Scientist: The target is HPr from Mycoplasmatota, a phosphocarrier protein involved in bacterial sugar uptake. The site is a mostly helical surface bordered by loops.

The target sequence is: MKSFKATIIDPFGLHVRTATVLSSKMGGFKSKVTLKIVGGATADVKSIINLMSLAVKQNTAVEFIIEGEDEEKAYEELQKALKDNKLI

The starting minibinder, 90 residues long, is: SEEEAEEEREFNVKRKMEIVMTTMTKKLVEKLGKKLDENDEKDLEKFQKEIIKRLKKIDKIAKKIFAKAKPGTLEKAFEKAMKEAEKFVQ

How do they meet?

Colleague: The binder lays its first and second helices across the target's Val16, Thr20, Ile49 and Met52. Every structure and outcome here is a computer prediction, and none is a measurement. Each candidate makes one swap in the template, meaning the best binder so far.

Scientist: True or false: tyrosine in place of Glu18 favors binding.

Colleague: False; it is predicted to disfavor binding. Glu18, on the first helix, rests against the target's Lys46, close to the like-charged Asp44. Tyrosine removes that charge but yields no reliable pose, so perhaps its ring is too bulky.

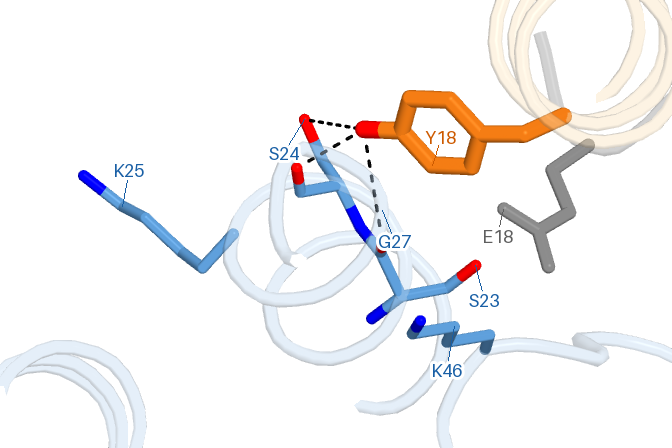
Tyrosine (orange) in place of Glu18 (gray), with the target's Ser23, Gly27 and Lys46 in blue. Each close-up shows one of several predicted models, with close polar atoms joined by dashes; the text goes by what most predictions agree on, which may be fewer bonds.

Scientist: Does glutamine in place of Ile52 reduce affinity?

Colleague: Yes, predicted affinity decreases. Ile52, on the second helix, touches the target's Met52. The candidate's placement is uncertain, but a polar amide plausibly suits methionine less well.

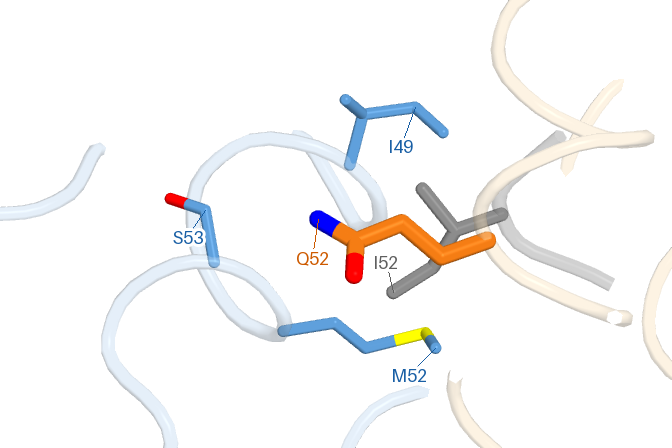
Glutamine in place of Ile52, near the target's Ile49, Met52 and Ser53.

Scientist: Is glutamine in place of Thr22 harmful or helpful?

Colleague: Neither, by prediction. This first-helix position trades packing against the target's Ser23 for a hydrogen bond to its backbone. The exchange seems even, and the template keeps threonine.

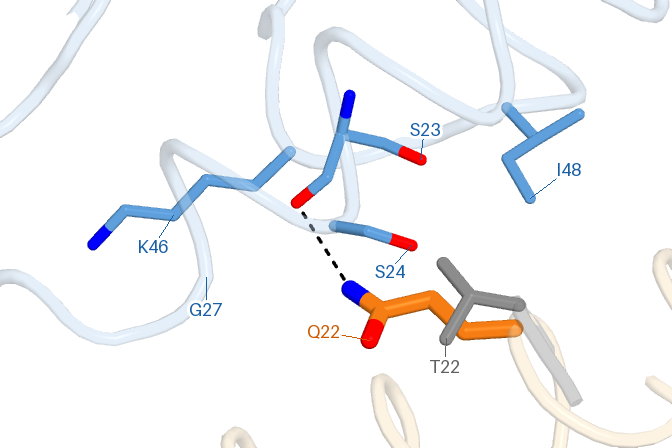
Glutamine in place of Thr22, near the target's Ser23 and Ser24.

Scientist: Methionine in place of Leu55: good idea or bad for binding?

Colleague: Bad idea; modelled binding drops. Leu55, on the second helix, leans on the target's Ile49. Methionine gives no dependable pose, and since both side chains are hydrophobic, leucine's branched shape may matter.

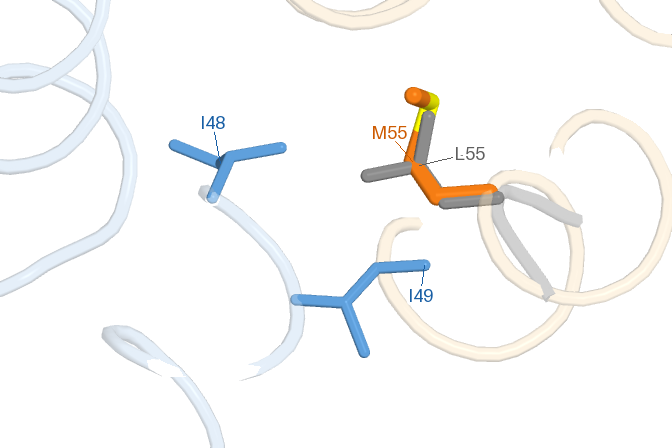
Methionine in place of Leu55, beside the target's Ile48 and Ile49.

Scientist: True or false: isoleucine in place of Thr25 improves on the template.

Colleague: False; predicted binding is far worse. Thr25, on the first helix, sits against the target's Thr20. Isoleucine replaces a hydroxyl with a larger nonpolar group and may crowd that spot, though there is no trustworthy structure to show it.

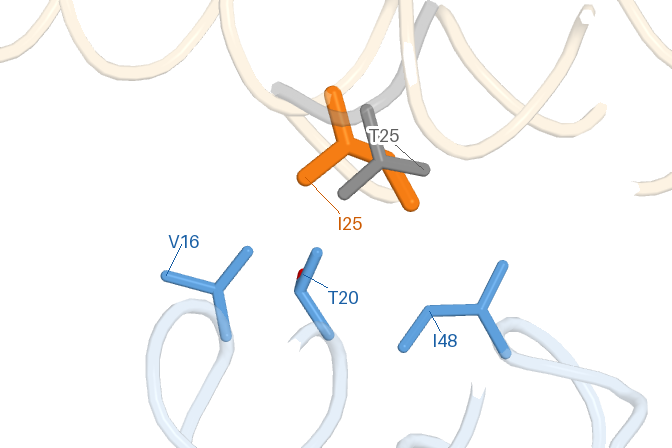
Isoleucine in place of Thr25, with the target's Val16, Thr20 and Ile48.

Scientist: Does leucine in place of Phe11 cost affinity?

Colleague: Yes, computed affinity falls. Phe11, on the first helix, lies against the target's Lys30. With leucine the arrangement is unclear; a broad ring may cover lysine's long side chain better.

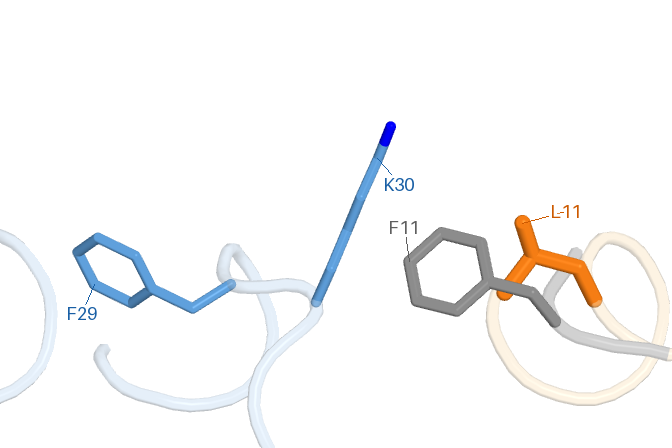
Leucine in place of Phe11, beside the target's Phe29 and Lys30.

Scientist: Does methionine in place of Ile51 help or harm?

Colleague: It is expected to harm. Ile51, on the second helix, meets the target's Val16. The candidate cannot be placed with confidence, and I suspect flexible methionine makes a poorer seat for valine.

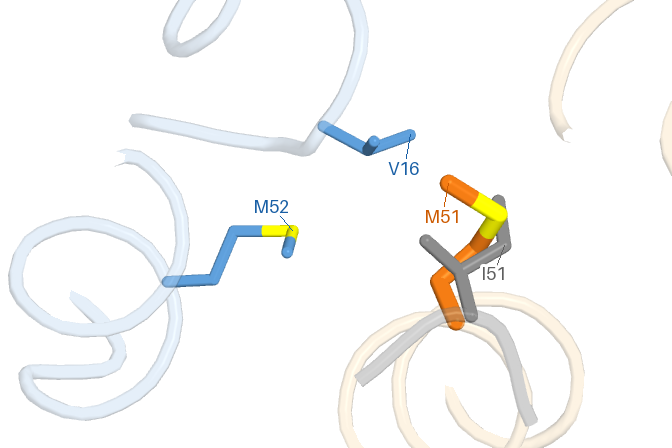
Methionine in place of Ile51, near the target's Val16 and Met52.

Scientist: Is tyrosine in place of Met21 a good idea or a bad one?

Colleague: A bad one; predicted binding drops. Met21 reaches from the first helix to the target's Ile49. Tyrosine leaves the docking unresolved, possibly because a rigid ring cannot fit where methionine bends.

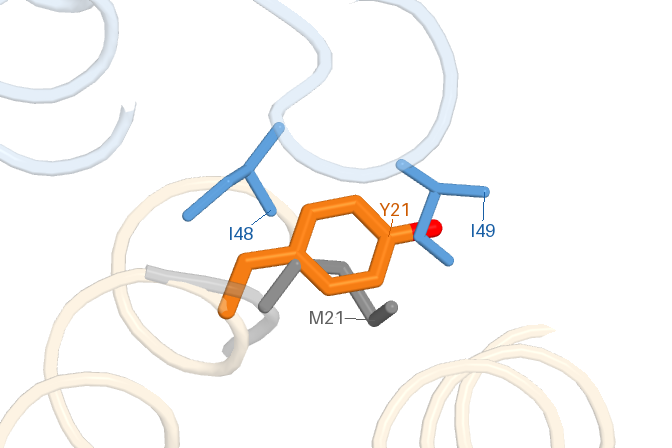
Tyrosine in place of Met21, beside the target's Ile48 and Ile49.

Scientist: True or false: asparagine in place of Arg15 favors binding.

Colleague: False; computed binding weakens. Arg15, on the first helix, only grazes the target's Gly27 and Gly28, and asparagine gives no settled pose. Such faint contacts don't explain the loss.

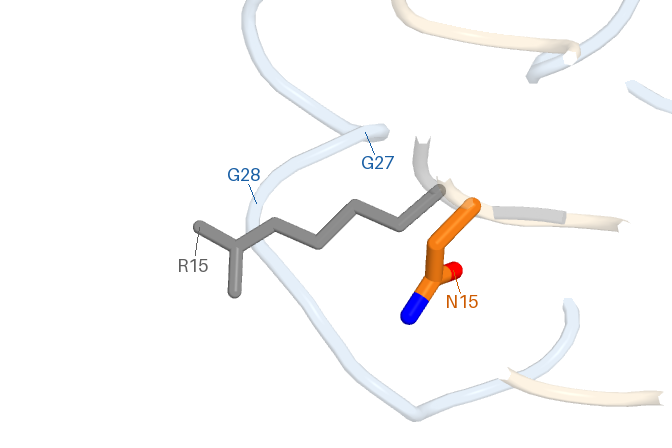
Asparagine in place of Arg15, near the target's Gly27 and Gly28.

Scientist: Does tyrosine in place of Ile52 reduce affinity?

Colleague: No, predicted affinity increases, and this becomes the template. Isoleucine reaches only the target's Met52, whereas tyrosine also covers its Ile49 and Ser53. That wider packing may explain the gain here, even though the binder's Leu55 loses touch with the target's Ile49.

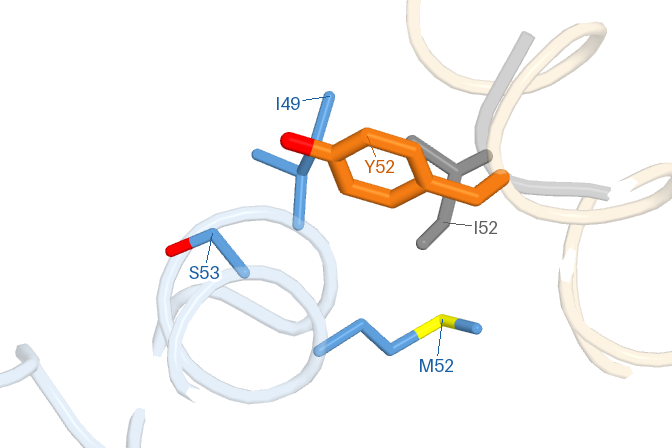
Tyrosine in place of Ile52, with the target's Ile49, Met52 and Ser53.

Scientist: Is serine in place of Asp59 harmful or helpful?

Colleague: Very harmful, the prediction says. Asp59, on the second helix, touches the target's Ile49, and serine leaves the complex ill defined. That contact alone hardly accounts for so large a drop.

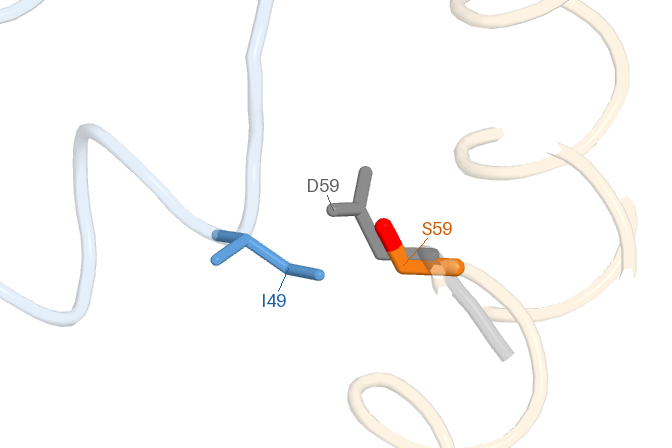
Serine in place of Asp59, beside the target's Ile49.

Scientist: Lysine in place of Gln48: good idea or bad?

Colleague: Bad idea; modelled binding falls sharply. Gln48, on the second helix, nestles against the target's His15 and Val16 and hydrogen-bonds to that valine's backbone. Lysine gives no credible pose. Its positive side chain cannot accept a hydrogen bond, which may be what this spot requires.

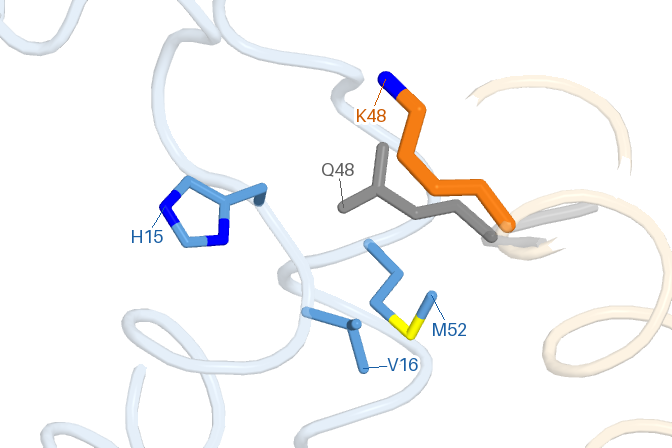
Lysine in place of Gln48, laid onto the earlier design's pose, with the target's His15, Val16 and Met52.

Scientist: True or false: glutamate in place of Phe11 favors binding.

Colleague: False; it is predicted to disfavor binding strongly. In this template Phe11 only brushes the target's Lys30, and glutamate finds no lasting contact, despite its complementary charge. The binder's Lys14 loses a salt bridge to the target's Asp44, and the binder's Arg15 loses its packing and backbone hydrogen bond at the target's Gly27. The binder's Thr22 gains the target's Ser24, but the losses suggest this end of the helix loosens.

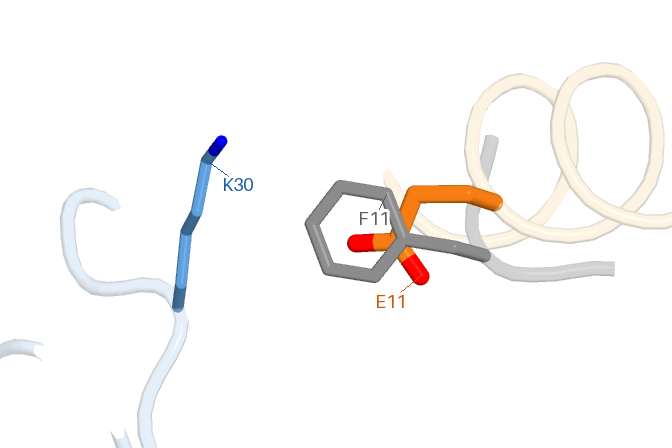
Glutamate in place of Phe11, with the target's Lys30.

Scientist: Does isoleucine in place of Leu44 lower affinity?

Colleague: No, computed affinity seems steady, so leucine stays. Either side chain reaches from the second helix to the target's Phe12. Elsewhere, the binder's Thr22 picks up the target's Ile48, while the binder's Lys56 and Asp59 let go of the target's Ile49.

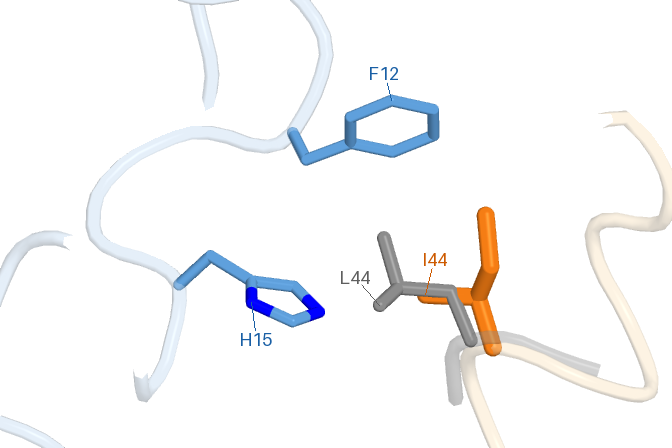
Isoleucine in place of Leu44, near the target's Phe12 and His15.

Scientist: Is aspartate in place of Gln48 harmful or helpful?

Colleague: Helpful, by prediction, and it joins Tyr52 in the template. Aspartate keeps the packing against the target's His15 and Val16 and the backbone hydrogen bond, so the contacts alone don't explain the gain. A short, negative side chain may be a better partner for a backbone NH, which would also fit lysine's poor showing.

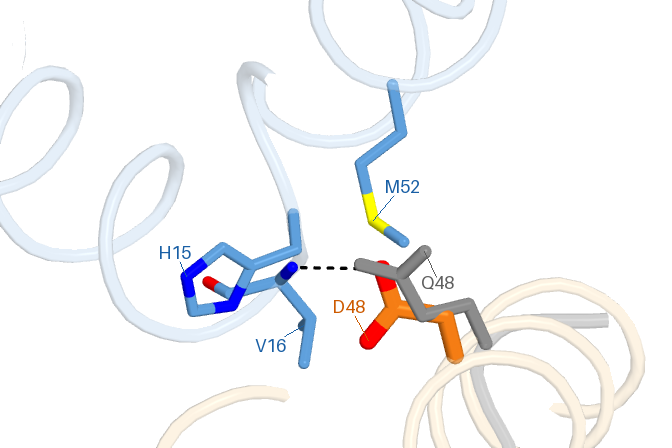
Aspartate in place of Gln48, with the target's His15, Val16 and Met52.

Scientist: Asparagine in place of Glu18: good idea or bad?

Colleague: Good idea; predicted affinity rises, and the swap is carried forward. Glutamate touches the target's Lys46 but sits near its negative Asp44. Neutral asparagine hydrogen-bonds to the backbones of the target's Ser23 and Lys46 and to the Ser23 side chain, and rests on Gly27. Given tyrosine's result, a compact polar fit probably matters beyond removing the charge.

Nearby, the binder's Glu8 gains a salt bridge to the target's Lys30, and the binder's Phe11 settles against that lysine and the adjacent Phe29. The binder's Lys14 and Lys56 lose the target's Asp44 and Ile49, respectively.

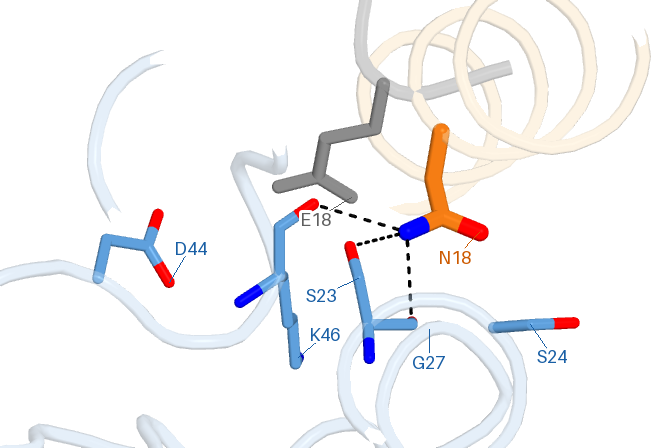
Asparagine in place of Glu18, among the target's Ser23, Gly27, Asp44 and Lys46.

Scientist: True or false: proline in place of Glu41 favors binding.

Colleague: False; modelled binding is about the same, and glutamate stays. Glu41 touches the target's Phe12, while proline makes no consistent contact, so that touch seems dispensable. Proline often disrupts helices but may be tolerated this early in the second one.

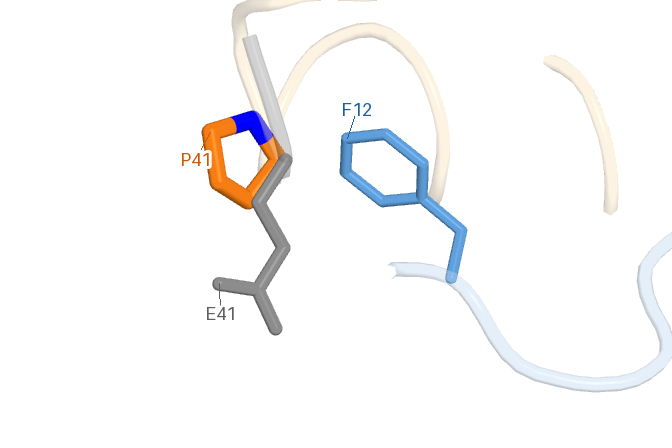
Proline in place of Glu41, near the target's Phe12.

Scientist: Does isoleucine in place of Phe47 reduce affinity?

Colleague: Yes, it is expected to. Phe47 extends from the second helix to the target's Val16, and the smaller isoleucine apparently falls short. Also lost are the binder's Glu38 salt bridge to the target's Arg17 and the packing of the binder's Asn18 and Met21 against the target's Gly27 and Ile48. The binder's Thr25 now meets that Ile48, seemingly without compensating.

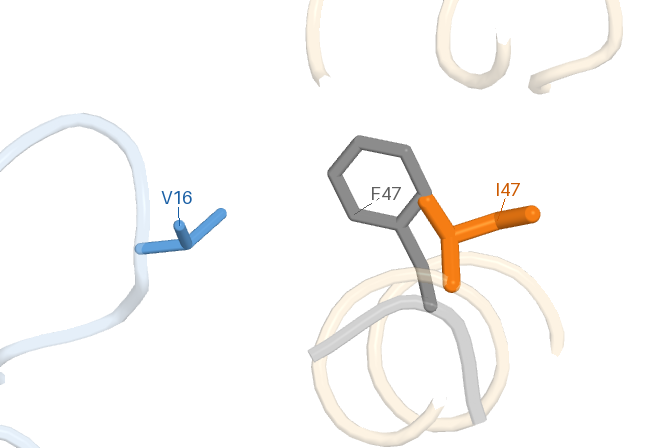
Isoleucine in place of Phe47, with the target's Val16.

Scientist: Is isoleucine back in place of Tyr52 harmful or helpful?

Colleague: Neither, by prediction, so tyrosine stays. Isoleucine keeps the target's Met52 but gives up its Ile49 and Ser53. The binder's Leu44 and Lys56 gain the target's His15 and Ile49, while the binder's Met21 loses the target's Ile48. Tyrosine's advantage seems to depend on context, fading once Asp48 and Asn18 are in the binder.

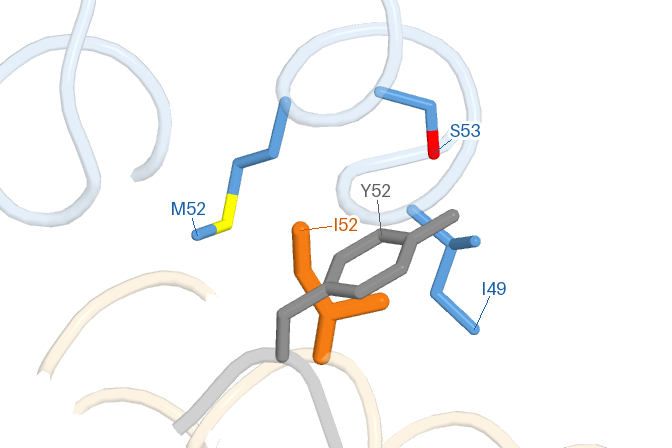
Isoleucine in place of Tyr52, beside the target's Ile49, Met52 and Ser53.

Scientist: Which design comes out best overall?

Colleague: The one with asparagine in place of Glu18, aspartate in place of Gln48 and tyrosine in place of Ile52. It is predicted to bind far better than the start, with a confidently modelled interface.

Its sequence is: SEEEAEEEREFNVKRKMNIVMTTMTKKLVEKLGKKLDENDEKDLEKFDKEIYKRLKKIDKIAKKIFAKAKPGTLEKAFEKAMKEAEKFVQ

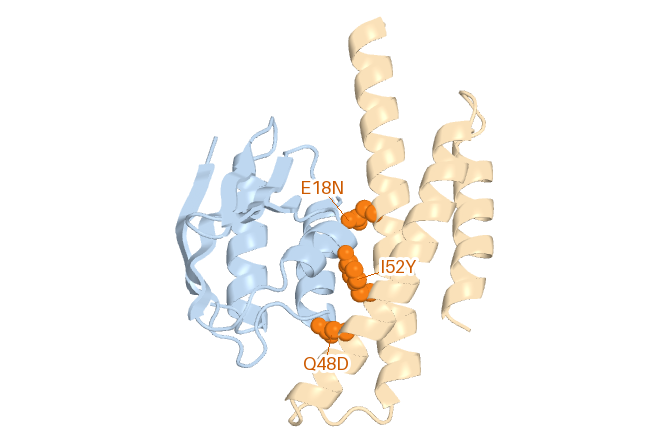
The final complex, with the target pale blue, the binder pale orange and the binder's Asn18, Asp48 and Tyr52 side chains as orange spheres.

Scientist: So what does this target want from a binder?

Colleague: The predictions favor short polar side chains where the target offers backbone: aspartate at binder position 48 for the target's Val16, and asparagine at 18 for its Ser23 and Lys46. They also favor hydrophobic packing, with the binder's Phe47 and Ile51 on the target's Val16, and the binder's Met21 and Leu55 on the target's Ile48 and Ile49 patch. Position 52 takes tyrosine or isoleucine, 44 takes leucine or isoleucine, and 11 does best with phenylalanine against the target's Lys30. Positions 22 and 41 show some tolerance.

On the binder, the predictions argue most strongly against lysine at 48, glutamate at 11, isoleucine at 25 and serine at 59. They also disfavor tyrosine at 18 or 21, glutamine at 52 and asparagine at 15. Even the hydrophobic replacements at 11, 47, 51 and 55 lose ground, so shape appears to matter along with hydrophobicity.